# Minibinder mutations against menaquinone-dependent protoporphyrinogen IX dehydrogenase

Target, the enzyme from Bacteroidota: MKILILYGTTEGQTRKIAHFIEVILQDSGNQVTIADTTAETPSTNGYDAVLIGSSIHMHKYQSSVKHYIKKHVAHLNQMPSAFFSVSLAAASGLEDEQREVQKITTHFLEQTGWKPLMTTQVAGALKYTEYDYFKRLVMKMISKKEGGATDTSQDYEYTDWDEVTKFANEFSNKIFNKS

Starting minibinder, 64 residues: NRELIKVIKALIESIEKYGDPGDEELQRKERRLKRELRRLESGDSDEDEEDEVNFPVKVARTLF

A model of the two together, with the target as the first chain:
């Protein structure tokens, strides 16, 4: 199968997750192309499936991801496609925060008209080394409340790689079952 | 309380600088943050003090 992976990222964690999924899909016997939506991106033509990932900032996903999806939505809806959303709220054990993040994802997909076969919420990372002063202050308060990482000279990863692996394998299985 | 006031001010500033003014959910969050800031700066103790700390944390986790 020929699979296209596209991602949008502000701080790099979505790129890391996308590359991790690329390896899993390649190991399953697929030909995988991966691209950043802010760079030159291929069209959906000639691919058997498309996987797209994006991170939440200020209740929005990256505009380059939204633009790509809207441009290709008719084809994306006619082929196997999946979306993964990256946020710190996905690491929270709080049901109301997880519901809020799901609402953001649902609203985004509605705005684009895209109906992917699968979606998932992926926990991101505290990228203190990428944050400006105010964002560091806010993120330090989050970490203090959760008894976690308050040393702002380093980054902290909350991504559940086992859950990402399950998502990638499920997508691969659904592509094979359709072929 | 001083650290909480700084965090709330930083969140308000981030929403105003980077947020979409047409995003009604984001604007509701900003309005609540401004009310909580006013109460904290006036010295009024709220019996729901835990909710006042938890709300800014929840806002931050969904914005960043």
């Amino acid at each position: 199968m020929k699979i296209l992976i596209l991602y949008g990222t502000t701080e790099g964690q979505t790129r890391k997750i996308a590359h991790f999924i690329e390896v899993i899909l390649q190991d399953s016997g697929n030909q995988v192309t991966i691209a950043d939506t802010t760079a030159e991106t291929p069209s959906t033509n000639g691919y058997d499936a498309v996987l797209i990932g994006s991170s939440i900032h200020m209740h929005k996903y990256q505009s380059s991801v939204k633009h790509y999806i809207k441009k290709h939505v008719a084809h994306l809806n006619q082929m196997p496609s999946a979306f993964f959303s990256v946020s710190l709220a996905a690491a929270s054990g709080l049901e109301d925060e997880q519901r809020e993040v799901q609402k953001i994802t649902t609203h985004f997909l509605e705005q684009t008209g895209w109906k992917p076969l699968m979606t998932t919420q992926v926990a991101g990372a505290l990228k203190y080394t990428e944050y400006d002063y105010f964002k560091r202050l806010v993120m330090k308060m989050i970490s203090k409340k959760e008894g976690g990482a308050t040393d702002t000279s380093q980054d902290y990863e909350y991504t559940d790689w086992d859950e990402v692996t399950k998502f990638a394998n499920e997508f691969s299985n659904k592509i094979f079952n359709k072929s | 309380n001083r650290e909480l006031i700084k965090v709330i001010k930083a969140l308000i500033e981030s929403i105003e600088k980077y947020g979409d003014p047409g995003d009604e959910e984001l604007q509701r969050k900003e309005r609540r943050l401004k009310r909580e800031l006013r109460r904290l700066e006036s010295g009024d103790s709220d019996e729901d003090e835990e909710d006042e700390v938890n709300f800014p944390v929840k806002v931050a986790r969904t914005l960043f």

The target site combined a loop carrying Met58, His59 and Lys60, an acidic helix bearing Asp96, Glu97 and Glu100, and a helix with nonpolar Val138, Met139, Met141 and Ile142 followed by Lys145 and Glu146. The binder's first helix lay on the nonpolar patch, its second met the loop, and its third, with the terminal residue, reached all three regions.

All structures and binding outcomes here were predicted, not measured. Each design was built on the best so far, the incumbent, and compared with it.

Design 1. E25D/A60S changed binder Glu25, which grazed target His59, and Ala60, which rested against target Ile142. The predicted outcome was a loss of affinity. No reliable pose emerged. A hydroxyl may have suited the nonpolar isoleucine poorly, but the two mutations were not separated.

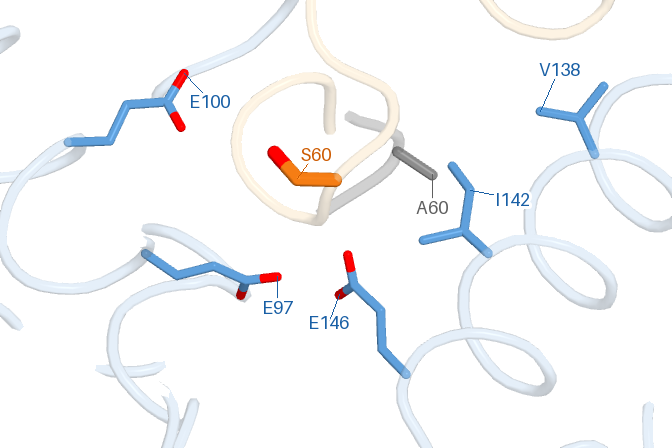
A60S near target Val138 and Ile142, with the old side chain gray, the new one orange and target residues blue. These views use one predicted model apiece and draw its polar contacts as dashes; the text goes by what most predictions agree on, which may be fewer bonds.

Design 2. E3I/L63G replaced binder Glu3, at the edge of target Leu137, and Leu63, which held target Met58 through packing and a backbone hydrogen bond. The pair made a worse predicted binder, with no dependable placement. Glycine probably gave up the packing and loosened the end of the third helix.

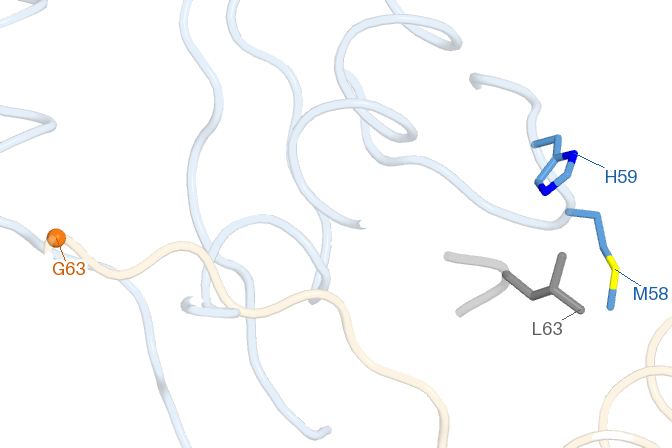
L63G overlaid on the incumbent's pose, beside target Met58 and His59.

Design 3. A10F/D20W/V53Q/T62L altered binder Ala10, against target Phe134; Asp20, salt-bridged to target Lys60; Val53, brushing target Met141 and Lys145; and Thr62, against target Glu100. For predicted binding, the set was harmful. The pose was uncertain, and the loss of the aspartate's charge was only one possible cause.

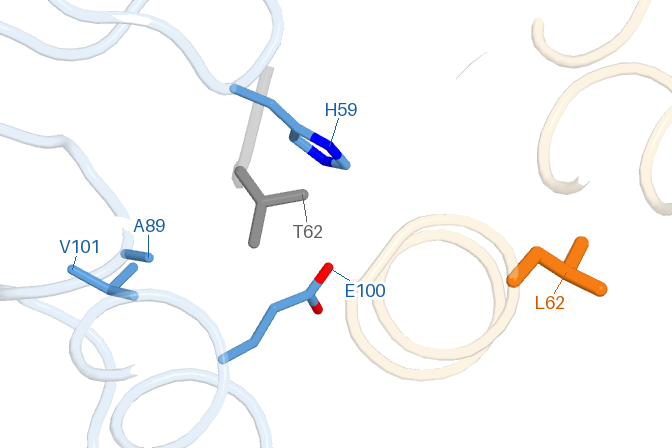
T62L overlaid on the incumbent's pose, among target His59, Ala89, Glu100 and Val101.

Design 4. D23Y/R61I replaced binder Asp23, hydrogen-bonded to target His59, and Arg61, which contacted target Ala89 and Ile142 and formed salt bridges with Glu97 and Glu146. Interaction was predicted to be disfavoured, and no trustworthy complex resulted. Isoleucine could not pair with the glutamates, a plausible cost, although the tyrosine may also have mattered.

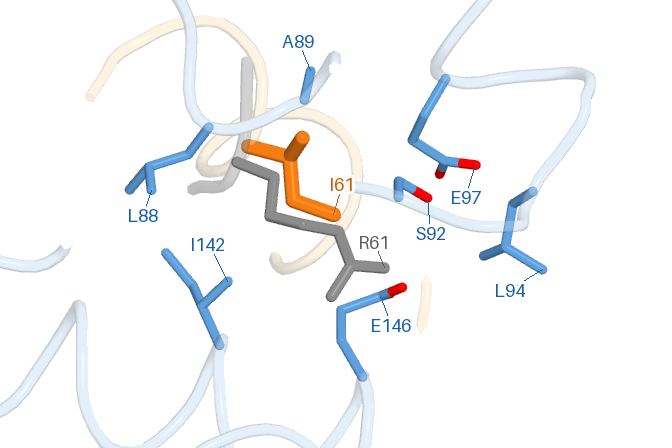
R61I with target Ala89, Glu97, Ile142 and Glu146.

Design 5. S14I/L26I changed binder Ser14, just within reach of target Met58, and Leu26, which leaned on target His59 from the second helix. In the prediction, the variant performed worse than the incumbent. It could not be placed with confidence, so no contacts explained the loss.

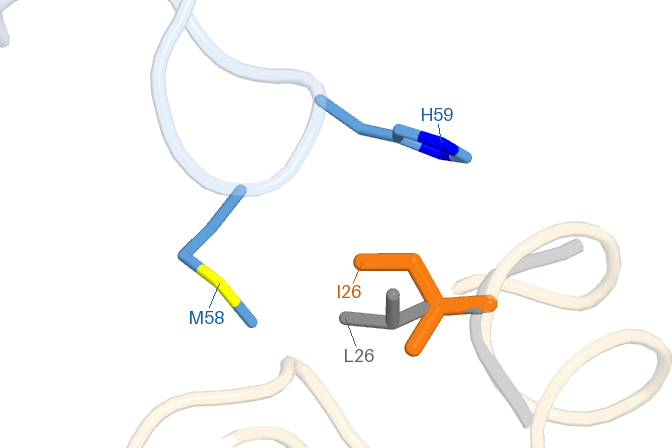
L26I beside target Met58 and His59.

Design 6. V53F/R61K/L63I/F64W changed the binder's peripheral Val53, salt-bridging Arg61, Leu63 on target Met58, and Phe64, which lay against target Met58, Lys135, Val138 and Met139. Predicted affinity was about unchanged, and the starting design remained the incumbent. Binder Phe53 met target Met141, Lys61 kept both salt bridges, Ile63 retained the leucine's contacts, and Trp64 hydrogen-bonded through its backbone to target His57. Binder Asp23 lost its bond to target His59. Similar chemistry seemed tolerated, though gains and losses could have cancelled.

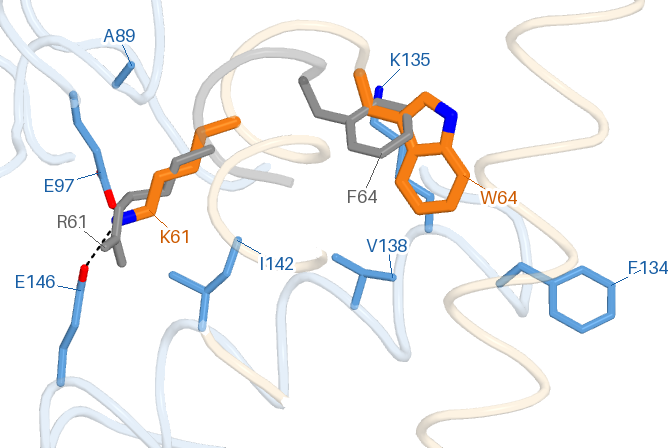
R61K and F64W with target Glu97, Lys135, Val138 and Glu146.

Design 7. V53A/L63A shortened binder Val53, only lightly engaged, and Leu63, the partner of target Met58. The result was a worse binder by prediction, without a reliable pose. Together with design 2, this suggested that position 63 needed side-chain bulk, since even helix-friendly alanine fared poorly, but neither design changed it alone.

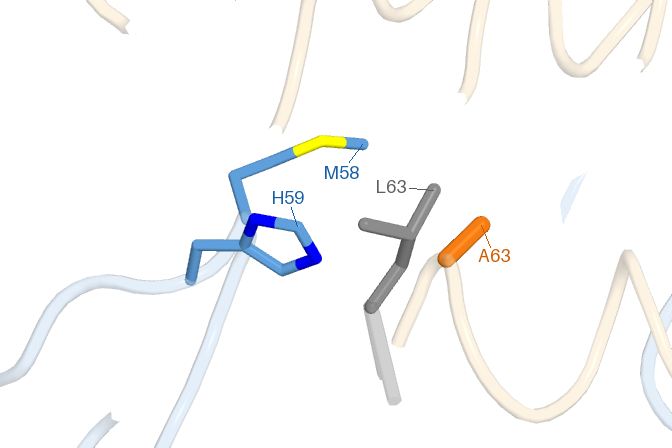
L63A overlaid on the incumbent's pose, next to target Met58 and His59.

Design 8. N54Q lengthened binder Asn54, a third-helix residue hydrogen-bonded to target Lys145. This mutation alone was harmful to modelled binding, and the placement became uncertain. Glutamine kept the amide, so its extra reach or flexibility may have spoiled the bond's geometry.

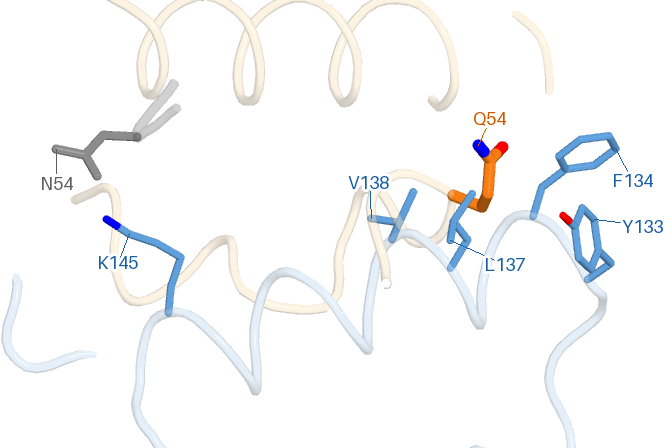
N54Q overlaid on the incumbent's pose, with target Leu137, Val138 and Lys145.

Design 9. V7I/V53F/T62L/L63I changed binder Val7, against target Leu137 and Met141, along with peripheral Val53, Thr62 on target Glu100 and Leu63 on target Met58. Interaction was predicted to be favoured, and this design became the incumbent. Binder Ile7 covered target Val138, Met141 and Ile142, Phe53 lay along target Lys145, and Ile63 held target Met58. Binder Leu62 fitted against target His59, Ala89 and Ile104, with a backbone hydrogen bond to the histidine. Fuller nonpolar packing was the likely benefit, though no single mutation could be credited.

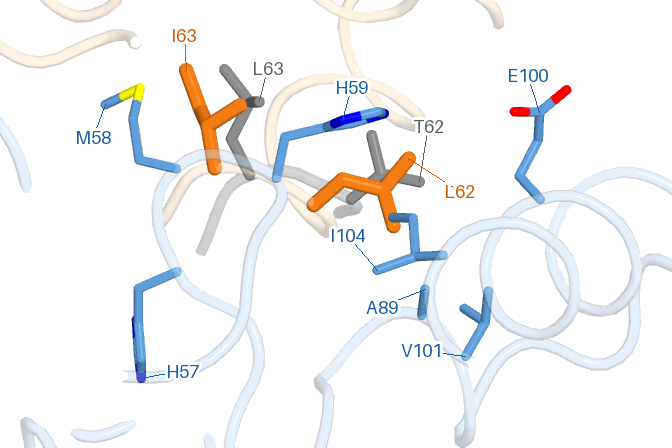
T62L and L63I among target Met58, His59, Ala89 and Ile104.

Design 10. E25D/P56A changed binder Glu25, which skimmed target His59 and Lys103, and Pro56, which had no lasting target contact. The variant performed better than the incumbent in the prediction, and both mutations were kept. Binder Asp25 formed a salt bridge with target Lys103, while Ala56 still made no steady contact. The bridge may have helped, as may removing a proline from the third helix. E25D had also appeared in design 1, so its partner mutation or background apparently mattered.

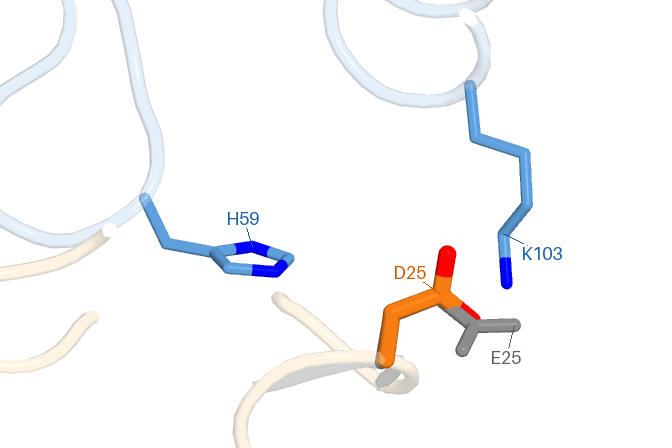
E25D beside target His59 and Lys103.

Design 11. F53W/R61V replaced binder Phe53, against target Ile142 and Lys145, and Arg61, which touched target Leu88 and Ala89 and paired with Glu97 and Glu146. The predicted outcome was weaker affinity. The binder shifted: Trp53 moved to target Leu137, and Val61 kept local packing but made no salt bridges. As in design 4, removing the positive charge may have released an anchor, although the bulkier tryptophan could also have driven the shift.

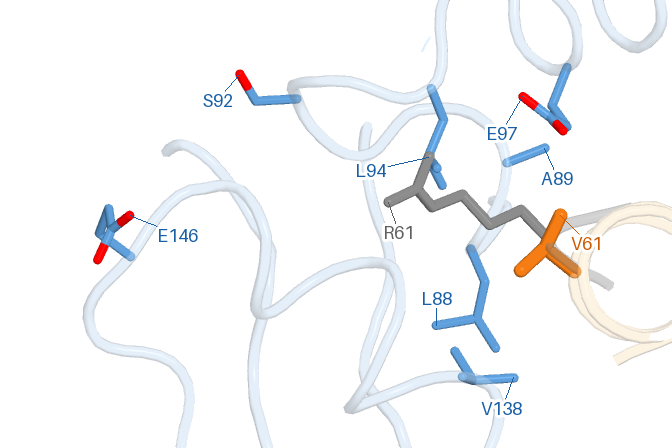
R61V among target Leu88, Ala89, Glu97 and Glu146.

Design 12. I15F/Y18F/L62Q/F64Y changed binder Ile15 and Tyr18, respectively grazing and resting on target Met58; Leu62, on target His59 and Ala89; and Phe64, on target Lys135, Val138 and Met139. It gave a far worse predicted binder. Binder Phe15 took over the methionine contact from position 18, and Tyr64 kept the phenylalanine's contacts. Gln62 hydrogen-bonded to target His59 and Glu100 but lost the leucine's packing, while binder Asp23, Asp25 and Lys29 lost polar contacts. The new hydrogen bonds probably did not repay these losses, though the blame could not be assigned to one mutation.

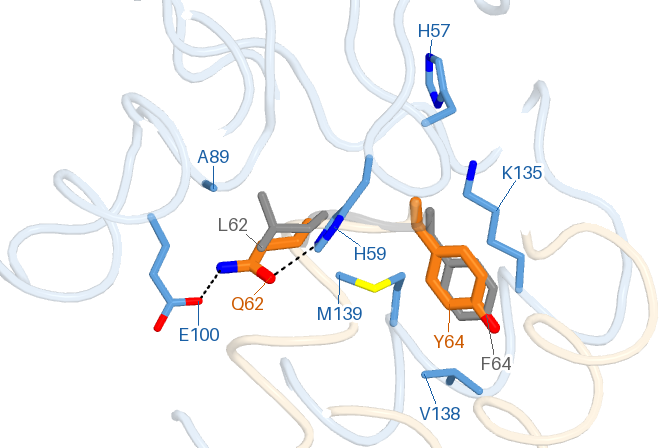
F64Y and L62Q with target His59, Glu100, Lys135 and Met139.

Design 13. K58L replaced binder Lys58, which formed a salt bridge with target Asp96 and lay against Glu97. For computed binding, the mutation was beneficial, and it was carried forward. Leu58 spread across target Asp96, Glu97 and Glu100. Packing against the carbon portions of these acidic side chains may have outweighed the salt bridge in this background.

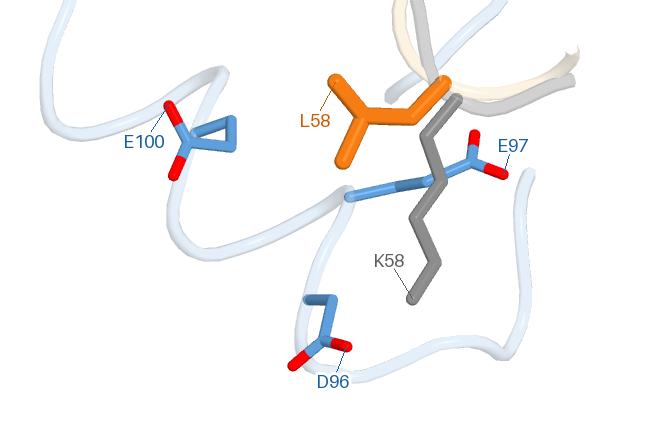
K58L facing target Asp96, Glu97 and Glu100.

Design 14. D23N/F64V changed binder Asp23, hydrogen-bonded to target His59, and Phe64, against target Lys135, Val138 and Met139. Interaction was predicted to be essentially unaffected, so the incumbent stayed. Asn23 still bonded to the histidine, now also to its backbone, and Val64 contacted target Tyr131, Lys135 and Met139. Binder Asp25 lost its bridge to target Lys103. Neither a charge at position 23 nor a ring at 64 appeared essential.

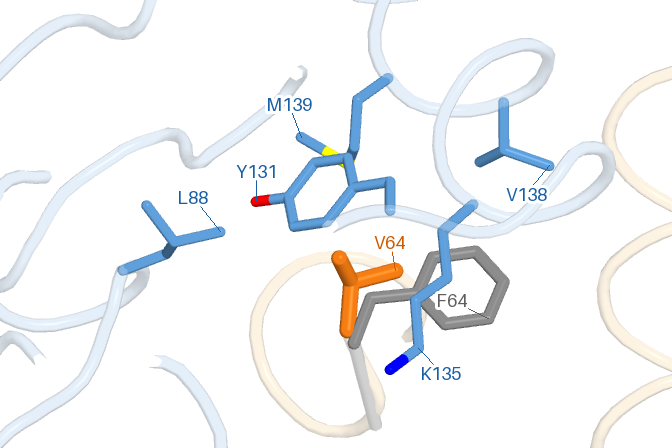
F64V among target Tyr131, Lys135, Val138 and Met139.

Design 15. V57A/L58K trimmed binder Val57, against target Ile142 and Glu146, and restored lysine in place of Leu58 on the acidic helix. The variant was predicted to outperform the incumbent and replaced it. Binder Ala57 made only faint contact, while Lys58 kept the leucine's packing and formed salt bridges with target Asp96 and Glu100. Since the sequence differed from design 10 only by V57A, the gain over that design traced to the alanine, which perhaps let the helix settle so that lysine could both pack and pair.

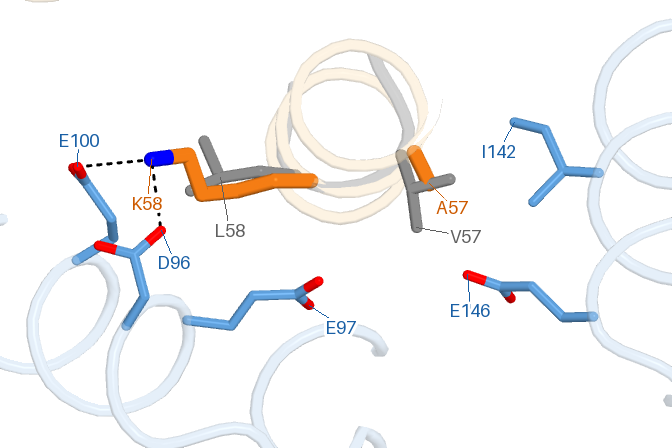
L58K and V57A with target Asp96, Glu100, Ile142 and Glu146.

Design 15 was the best overall, carrying V7I/E25D/V53F/P56A/V57A/T62L/L63I. It was predicted to bind far better than the starting design, with a confidently modelled interface.

Final sequence: NRELIKIIKALIESIEKYGDPGDEDLQRKERRLKRELRRLESGDSDEDEEDEFNFAAKVARLIF

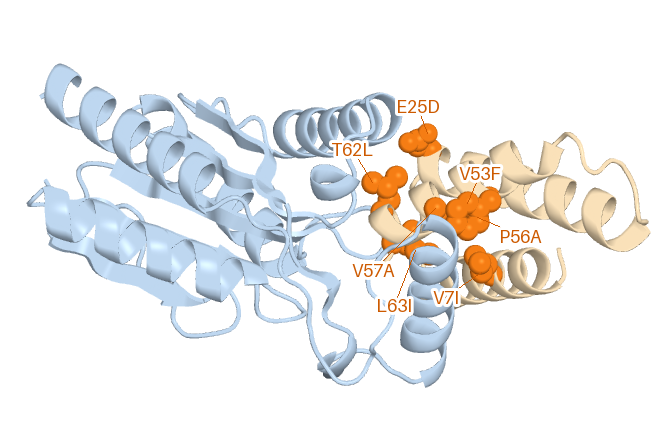
The whole final complex, with the target pale blue, the binder pale orange and side chains that differ from the start as orange spheres.

The predictions favoured an interface carried mainly by the binder's third helix and tail. They preferred a positive side chain at binder position 61 for target Glu97 and Glu146, leucine at 62 against target His59 and Ala89, and leucine or isoleucine at 63 on target Met58. Position 64 accepted nonpolar side chains of several sizes. At 58, leucine beat lysine beside binder Val57, but lysine with Ala57 did best. The favoured binder also placed Ile7 and Phe53 around target Ile142, lacked Pro56, and gathered Asp23, Asp25, Leu26 and Lys29 around target His59.

The predictions argued against lengthening binder Asn54 to glutamine. Less directly, because these mutations came in combinations, they argued against serine at 60, an uncharged branched residue at 61, glutamine at 62, and glycine or alanine at 63.